# Tuning a minibinder for an acyl carrier protein, swap by swap

The target is an acyl carrier protein from Agathobacter, one of a family that shuttles growing acyl chains between enzymes. Its binding site is largely helical, a hydrophobic patch with a few polar and charged residues.

Target sequence: MSTREQLMEILEELRPDIDFENEQALIDDHIMESFDVVALVSSLADEFDITVRPKDLLPKNFNNVDAMVELIERLMEE

Starting minibinder, 67 residues: SEDEEYLLNVDESQLDPDLAMLTRILIALIRIERASGGKVDPKFSLYFTSVRELAREVRRIIEAKNQ

Predicted complex (target, then binder):
């Protein structure tokens, strides 16, 4: 299963009400709240065996699915 | 900690978007730790171990930008 497919499963379980494929401002428009990000980061750690560091907690990394995939793949290589 | 109390009282609307996001997440983590009575969910243990240091660093960044 691809990183994107695994991420989408996590996101759909977290917030099934959000259209993640089409949202481009999840953070900037407050569609995802701080508790959502905390839960997401925890799930990413479990699924991908990565550590999302405070320096990575930037809106540009979480505003859309493509950005999240890029972050995850970068962290998996570190 | 003194730095944690600082963050709990900061006006997030006055922060640039990057710092505001990090601050909101740290506040959420602080509140989760306090609400759990110190019983930390293993998924969050890495973040709670360093929350005091993170709060200190975020405060320094905020204060530097507000000078």
């Amino acid at each position: 299963m691809s990183t994107r497919e695994q991420l989408m499963e996590i996101l759909e379980e977290l917030r099934p009400d959000i259209d993640f494929e089409n949202e481009q401002a999840l953070i900037d428009d407050h569609i995802m709240e701080s508790f959502d990000v905390v839960a997401l980061v925890s799930s990413l750690a479990d699924e991908f065996d990565i550590t999302v560091r405070p320096k990575d907690l930037l809106p540009k990394n979480f505003n859309n699915v493509d950005a999240m995939v890029e972050l995850i793949e970068r962290l998996m290589e570190e | 900690s003194e730095d944690e109390e600082y963050l709990l009282n900061v006006d997030e609307s006055q922060l640039d978007p990057d710092l505001a996001m990090l601050t909101r997440i740290l506040i959420a983590l602080i509140r989760i730790e306090r609400a759990s009575g110190g019983k930390v969910d293993p998924k969050f243990s890495l973040y709670f171990t360093s929350v005091r240091e993170l709060a200190r660093e975020v405060r320094r960044i905020i204060e530097a930008k507000n000078q």

The binder's second helix lies against target residues including F35, V37, V38 and L57, while the following loop and third helix reach target D46, V52 and P54. All structures and binding effects here come from computation, and none has been measured.

## Step 1: R24E/Y47E

Q: What happens when R24E/Y47E puts two glutamates on the binder?

A: The pair is predicted to strengthen binding and is kept. Position 24 only brushes the target before and after. Binder Y47 lay against target V41 and hydrogen-bonded to the V52 backbone, whereas E47 rests on target R53. Opposite charges may help there, but neither swap can be credited alone.

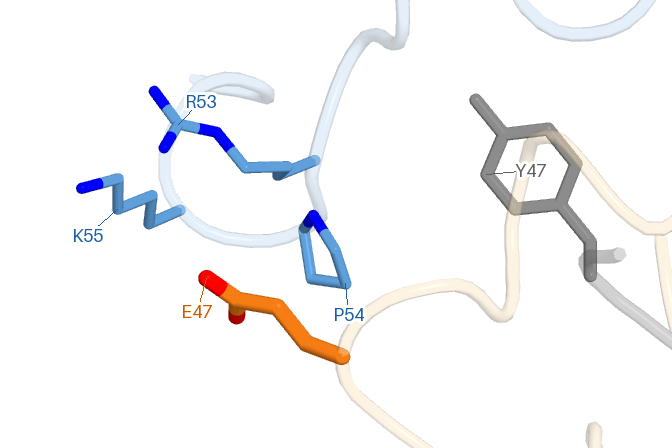
Y47E near target R53, P54 and K55, with the old binder overlaid on the new pose: old side chain gray, new one orange, target residues blue. Throughout, dashed lines are the polar contacts of just the one model drawn; a bond that most other predictions lack is treated as absent in the text.

## Step 2: N9G

Q: Does N9G, in the binder's first helix, matter?

A: It is predicted to weaken binding greatly. Binder N9 has no lasting target contact, yet the variant cannot be placed reliably. Contacts don't explain this, though flexible glycine may destabilize the helix.

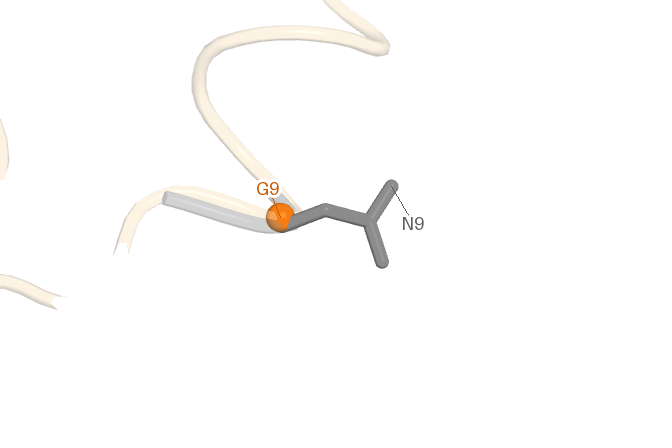
N9G overlaid on the earlier pose, with no target residue close enough to draw.

## Step 3: M21F

Q: How does M21F, in the second helix, fare?

A: It is predicted to boost binding and joins the best design so far. Phenylalanine meets the same target residues as methionine: I27, V37, L57, L58, P59 and F62. Its broad, rigid ring probably fills this hydrophobic pocket better. Binder L46 also gains contact with target R53.

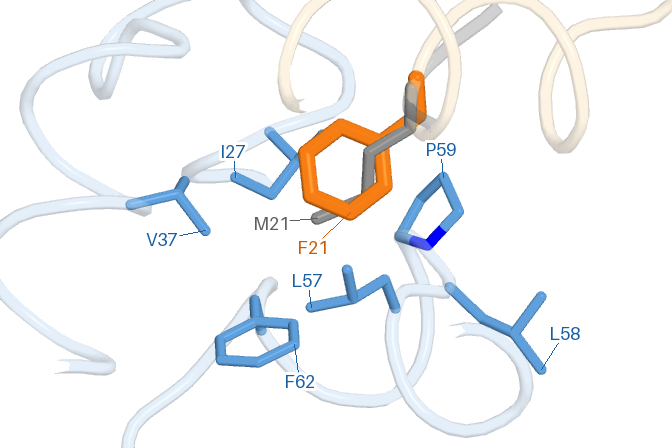
M21F among target I27, V37, L57, L58, P59 and F62.

## Step 4: D41H/F44Y

Q: What does D41H/F44Y do in the binder's loop?

A: Predicted binding is about unchanged, so neither swap is kept. H41 loses a faint contact with target S42. Binder F44 sat against target V38, V41 and S42, while Y44 only grazes V38. A new backbone hydrogen bond between binder S45 and target V52 may compensate.

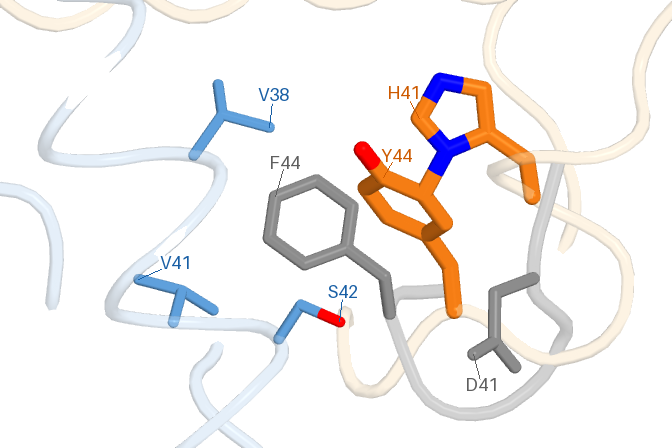
F44Y and D41H beside target V38, V41 and S42.

## Step 5: L22V/E24N

Q: What if L22V/E24N shortens two side chains on the second helix?

A: The calculation disfavors it. Position 22 still touches target L57, and position 24 still skims target S34, so the contacts offer little explanation. Both new residues are poorer helix formers, which may contribute.

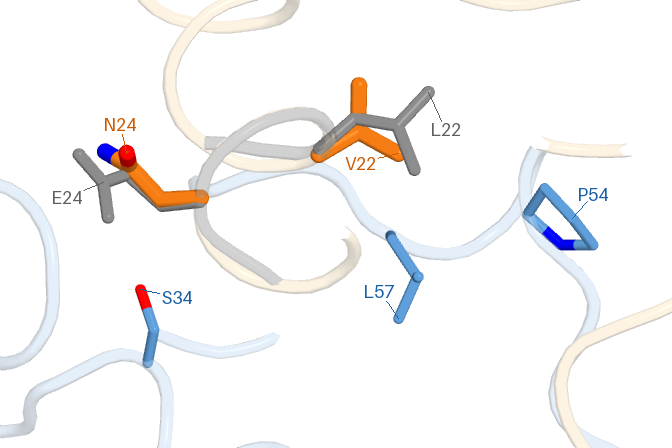
L22V and E24N with target S34, P54 and L57.

## Step 6: F21A/L54Q

Q: How does the binder respond to F21A/L54Q?

A: It is expected to be a far weaker binder, and no dependable bound structure emerges. Alanine removes the ring from the pocket, while polar glutamine replaces a leucine that touched target P54. An emptied pocket is a plausible cause, though the effects are not separated.

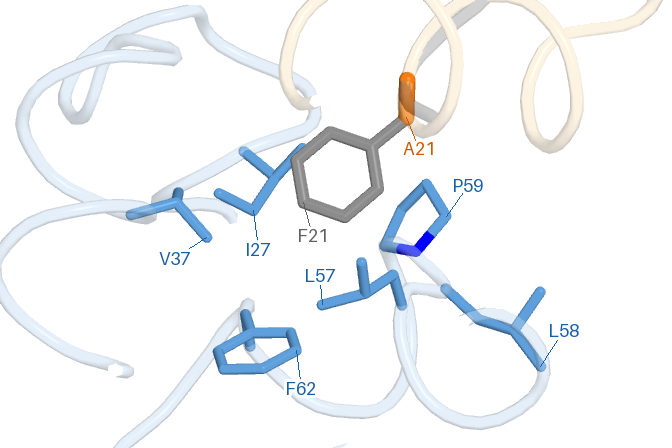
F21A overlaid on the earlier pose, amid target I27, V37, L57, L58, P59 and F62.

## Step 7: I32E/E47M

Q: I32E/E47M adds one charge and removes another; what follows?

A: The pair is predicted to diminish binding. Binder I32 touched target F35 and V38, but E32 keeps only F35, a poor partner for a carboxylate. Position 47 moves from grazing target P54 to lying on V41, S42 and A45. The whole binder also shifts, making blame hard to assign.

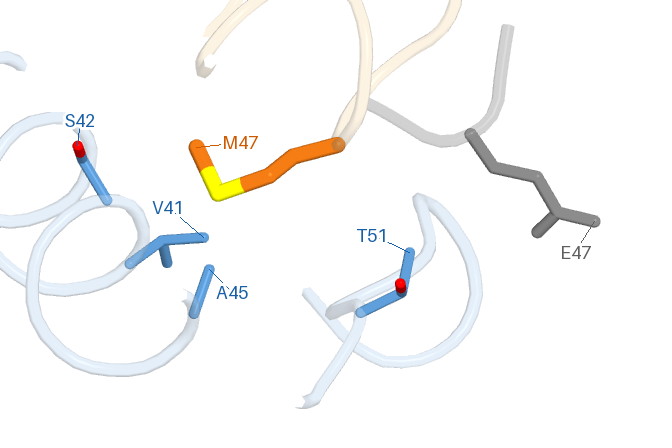
E47M near target V41, S42, A45 and T51, with the old binder overlaid on the new pose.

## Step 8: D18L

Q: Binder D18 rests against target L58, so what does D18L do?

A: It is predicted to weaken binding sharply, leaving the binder's placement uncertain. Leucine looks a natural match for that neighbor, so the contact doesn't explain the loss. Aspartate may stabilize the start of the second helix, as it often does in proteins.

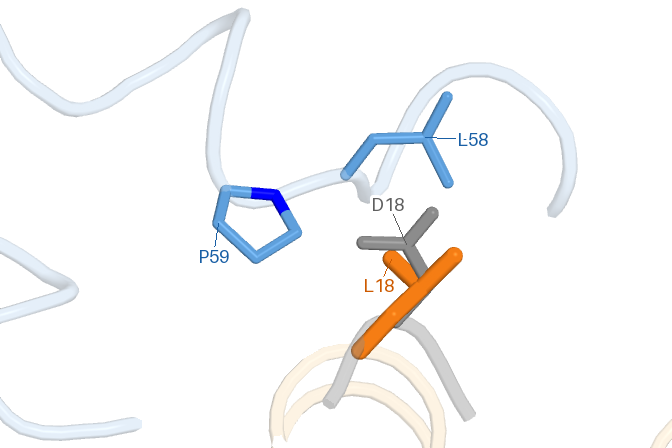
D18L beside target L58 and P59.

## Step 9: E24M

Q: Does removing a charge with E24M make a difference?

A: The calculation shows no real preference, and E24 stays. Either side chain only brushes target S34, suggesting that this peripheral position does not need a negative charge.

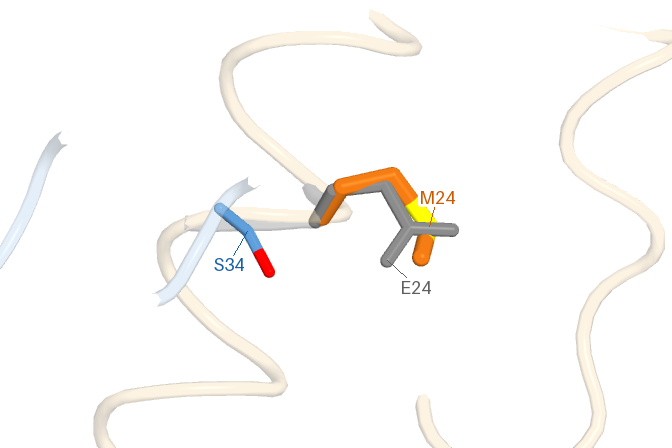
E24M next to target S34.

## Step 10: F44Y/L46I

Q: What comes of F44Y/L46I, spanning the loop and third helix?

A: Binding is predicted to stay about level, and the pair is dropped. Y44 trades phenylalanine's packing for light contact with target S42 and A45. Position 46 goes from target R53 and P54 to V41, P54 and L57, and binder E47 gains a backbone hydrogen bond to target V52. Gains and losses may cancel.

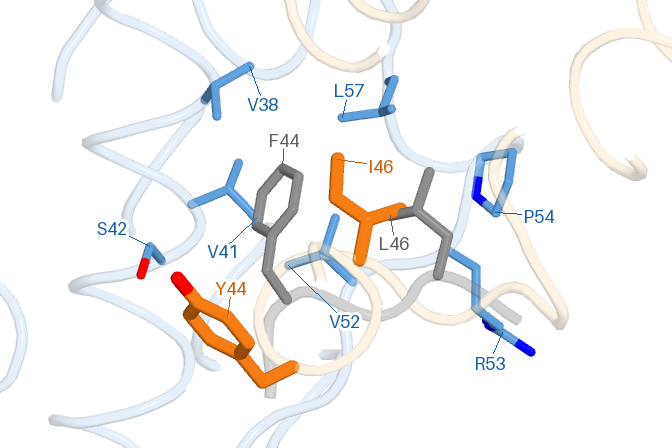
L46I and F44Y with target V38, V41, S42, V52, R53, P54 and L57.

## Step 11: D18M/I32F

Q: What about larger side chains from D18M/I32F?

A: The calculation strongly disfavors them and finds no convincing binding position. Phenylalanine might crowd target F35 and V38, where isoleucine fitted. However, step 8 suggests that losing binder D18 could be enough by itself.

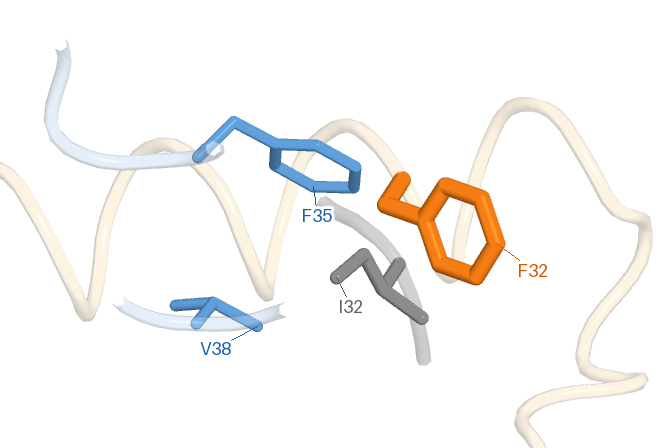
I32F beside target F35 and V38.

## Step 12: F21L

Q: How does the target's pocket take to F21L?

A: This swap is predicted to diminish binding severely, with no reliable complex to inspect. Leucine is hydrophobic, but it lacks methionine's reach and phenylalanine's flat face. The pocket appears to select for size and shape.

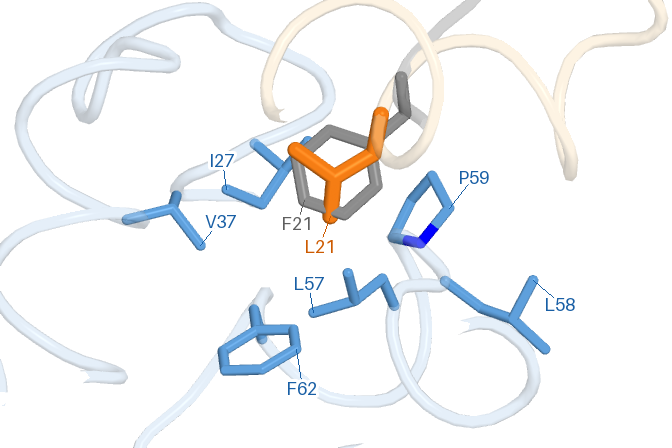
F21L among target I27, V37, L57, L58, P59 and F62.

## Step 13: A28R

Q: What happens when A28R lengthens a small side chain on the second helix?

A: The variant is expected to be a weaker binder. Arginine keeps alanine's contacts with target S34 and F35 and adds V38, but binder I32 loses both F35 and V38. Arginine seems to displace a better hydrophobic partner. A new salt bridge between binder E47 and target R53 evidently doesn't make up the difference.

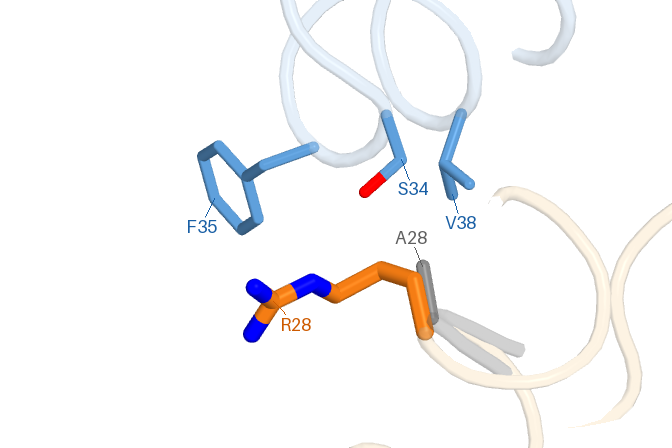
A28R against target S34, F35 and V38.

## Step 14: I25M/K43L

Q: Where does I25M/K43L leave the design?

A: It is predicted to weaken binding. M25 adds target V38 to isoleucine's contacts with V37 and L57, but L43 gives up lysine's salt bridge to target D46. Binder I32 and L46 also lose packing. The missing bridge is a reasonable suspect, though this pair cannot prove it.

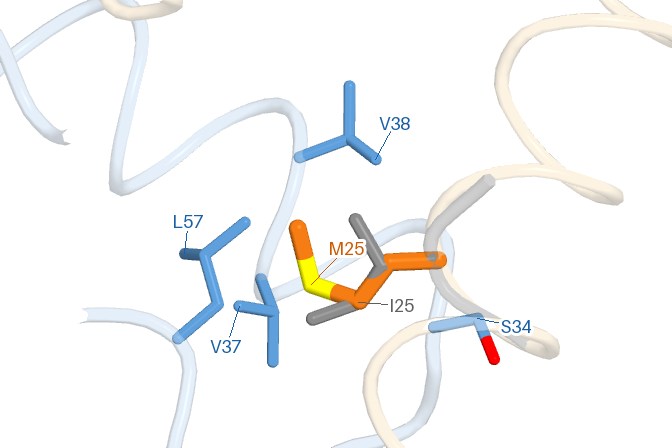
I25M with target S34, V37, V38 and L57.

## Step 15: E2P/E47Y

Q: What does E2P/E47Y do, adding a proline and restoring the original tyrosine?

A: It is predicted to boost binding greatly and becomes the best design so far. Binder E47 only grazed target P54, while Y47 hydrogen-bonds to the target's V52 backbone and lies against V52, R53, P54 and L57. Binder K43 also gains packing, although binder I32, F48 and L54 lose some.

Position 2 has no lasting target contact either way, so tyrosine is the likelier contributor, but proline is not tested alone. In hindsight, step 1 may have come out ahead despite Y47E.

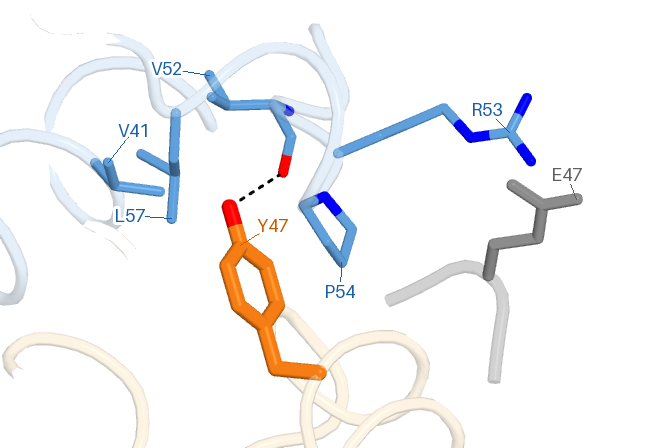
E47Y near target V41, V52, R53, P54 and L57, with the old binder overlaid on the new pose.

## Step 16: K43H

Q: How does K43H play out in the loop?

A: The result is expected to be a much weaker binder. Lysine formed a salt bridge with target D46 and a hydrogen bond to S42. Histidine, shorter and mostly neutral, still touches target A45 and hydrogen-bonds to D46, but loses the bridge and S42. Together with step 14, this suggests that charge and reach matter here.

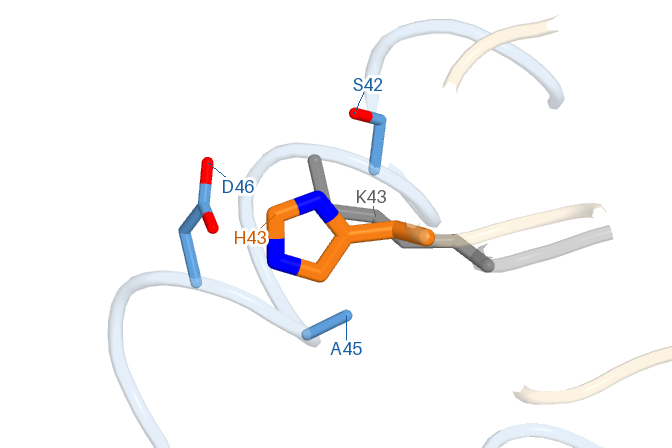
K43H beside target S42, A45 and D46.

## Step 17: L22Y/L46I

Q: What is the effect of replacing two leucines with L22Y/L46I?

A: Predicted binding hardly moves, so both leucines stay. Y22 touches target P54 and L57 just as leucine did, apparently gaining little from its ring. I46 keeps target P54 but loses R53.

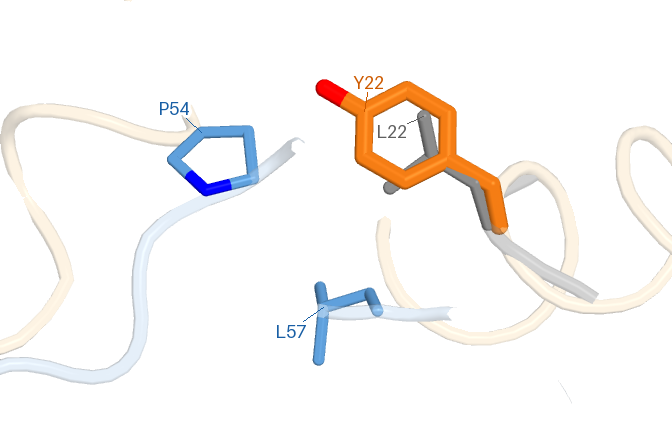
L22Y against target P54 and L57.

## The final design: E2P/M21F/R24E

The best design overall comes from step 15 and is expected to be a far stronger binder than the start, with a confidently modelled interface. It carries E2P/M21F/R24E, with position 47 back at tyrosine.

Final sequence: SPDEEYLLNVDESQLDPDLAFLTEILIALIRIERASGGKVDPKFSLYFTSVRELAREVRRIIEAKNQ

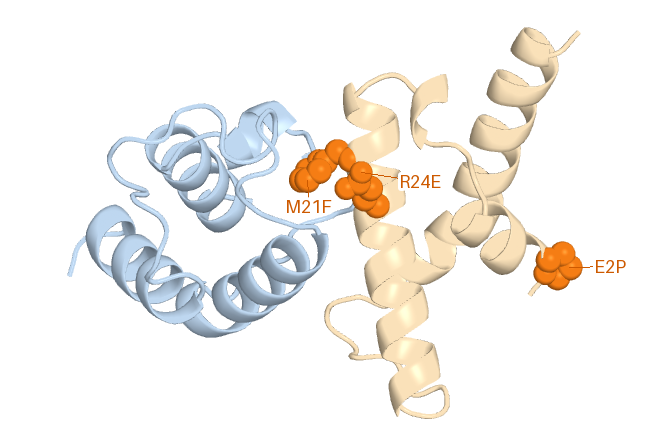
The final complex, with the target pale blue, the binder pale orange and the E2P/M21F/R24E side chains as orange spheres.

## What this target wants from a binder

The predictions favor a hydrophobic helix face anchored by phenylalanine at binder position 21, in the pocket around target I27, V37, L57 and F62. Methionine does less well there, and leucine far worse. Binder L22, I25, L29, I32 and a small A28 extend this face, with F44 and L46 packing alongside.

Around that core, the calculation favors a long, positive side chain at binder position 43, where lysine pairs with target D46. It also appears to favor tyrosine at 47, which both packs and hydrogen-bonds to the target backbone. Binder position 24 tolerates glutamate or methionine.

The swaps to avoid, on these predictions, are those that shrink binder F21, put a bulky charged residue at 28 or remove the charge at 43. Binder D18 is best kept and glycine at 9 avoided, possibly because the binder's own helices depend on those positions.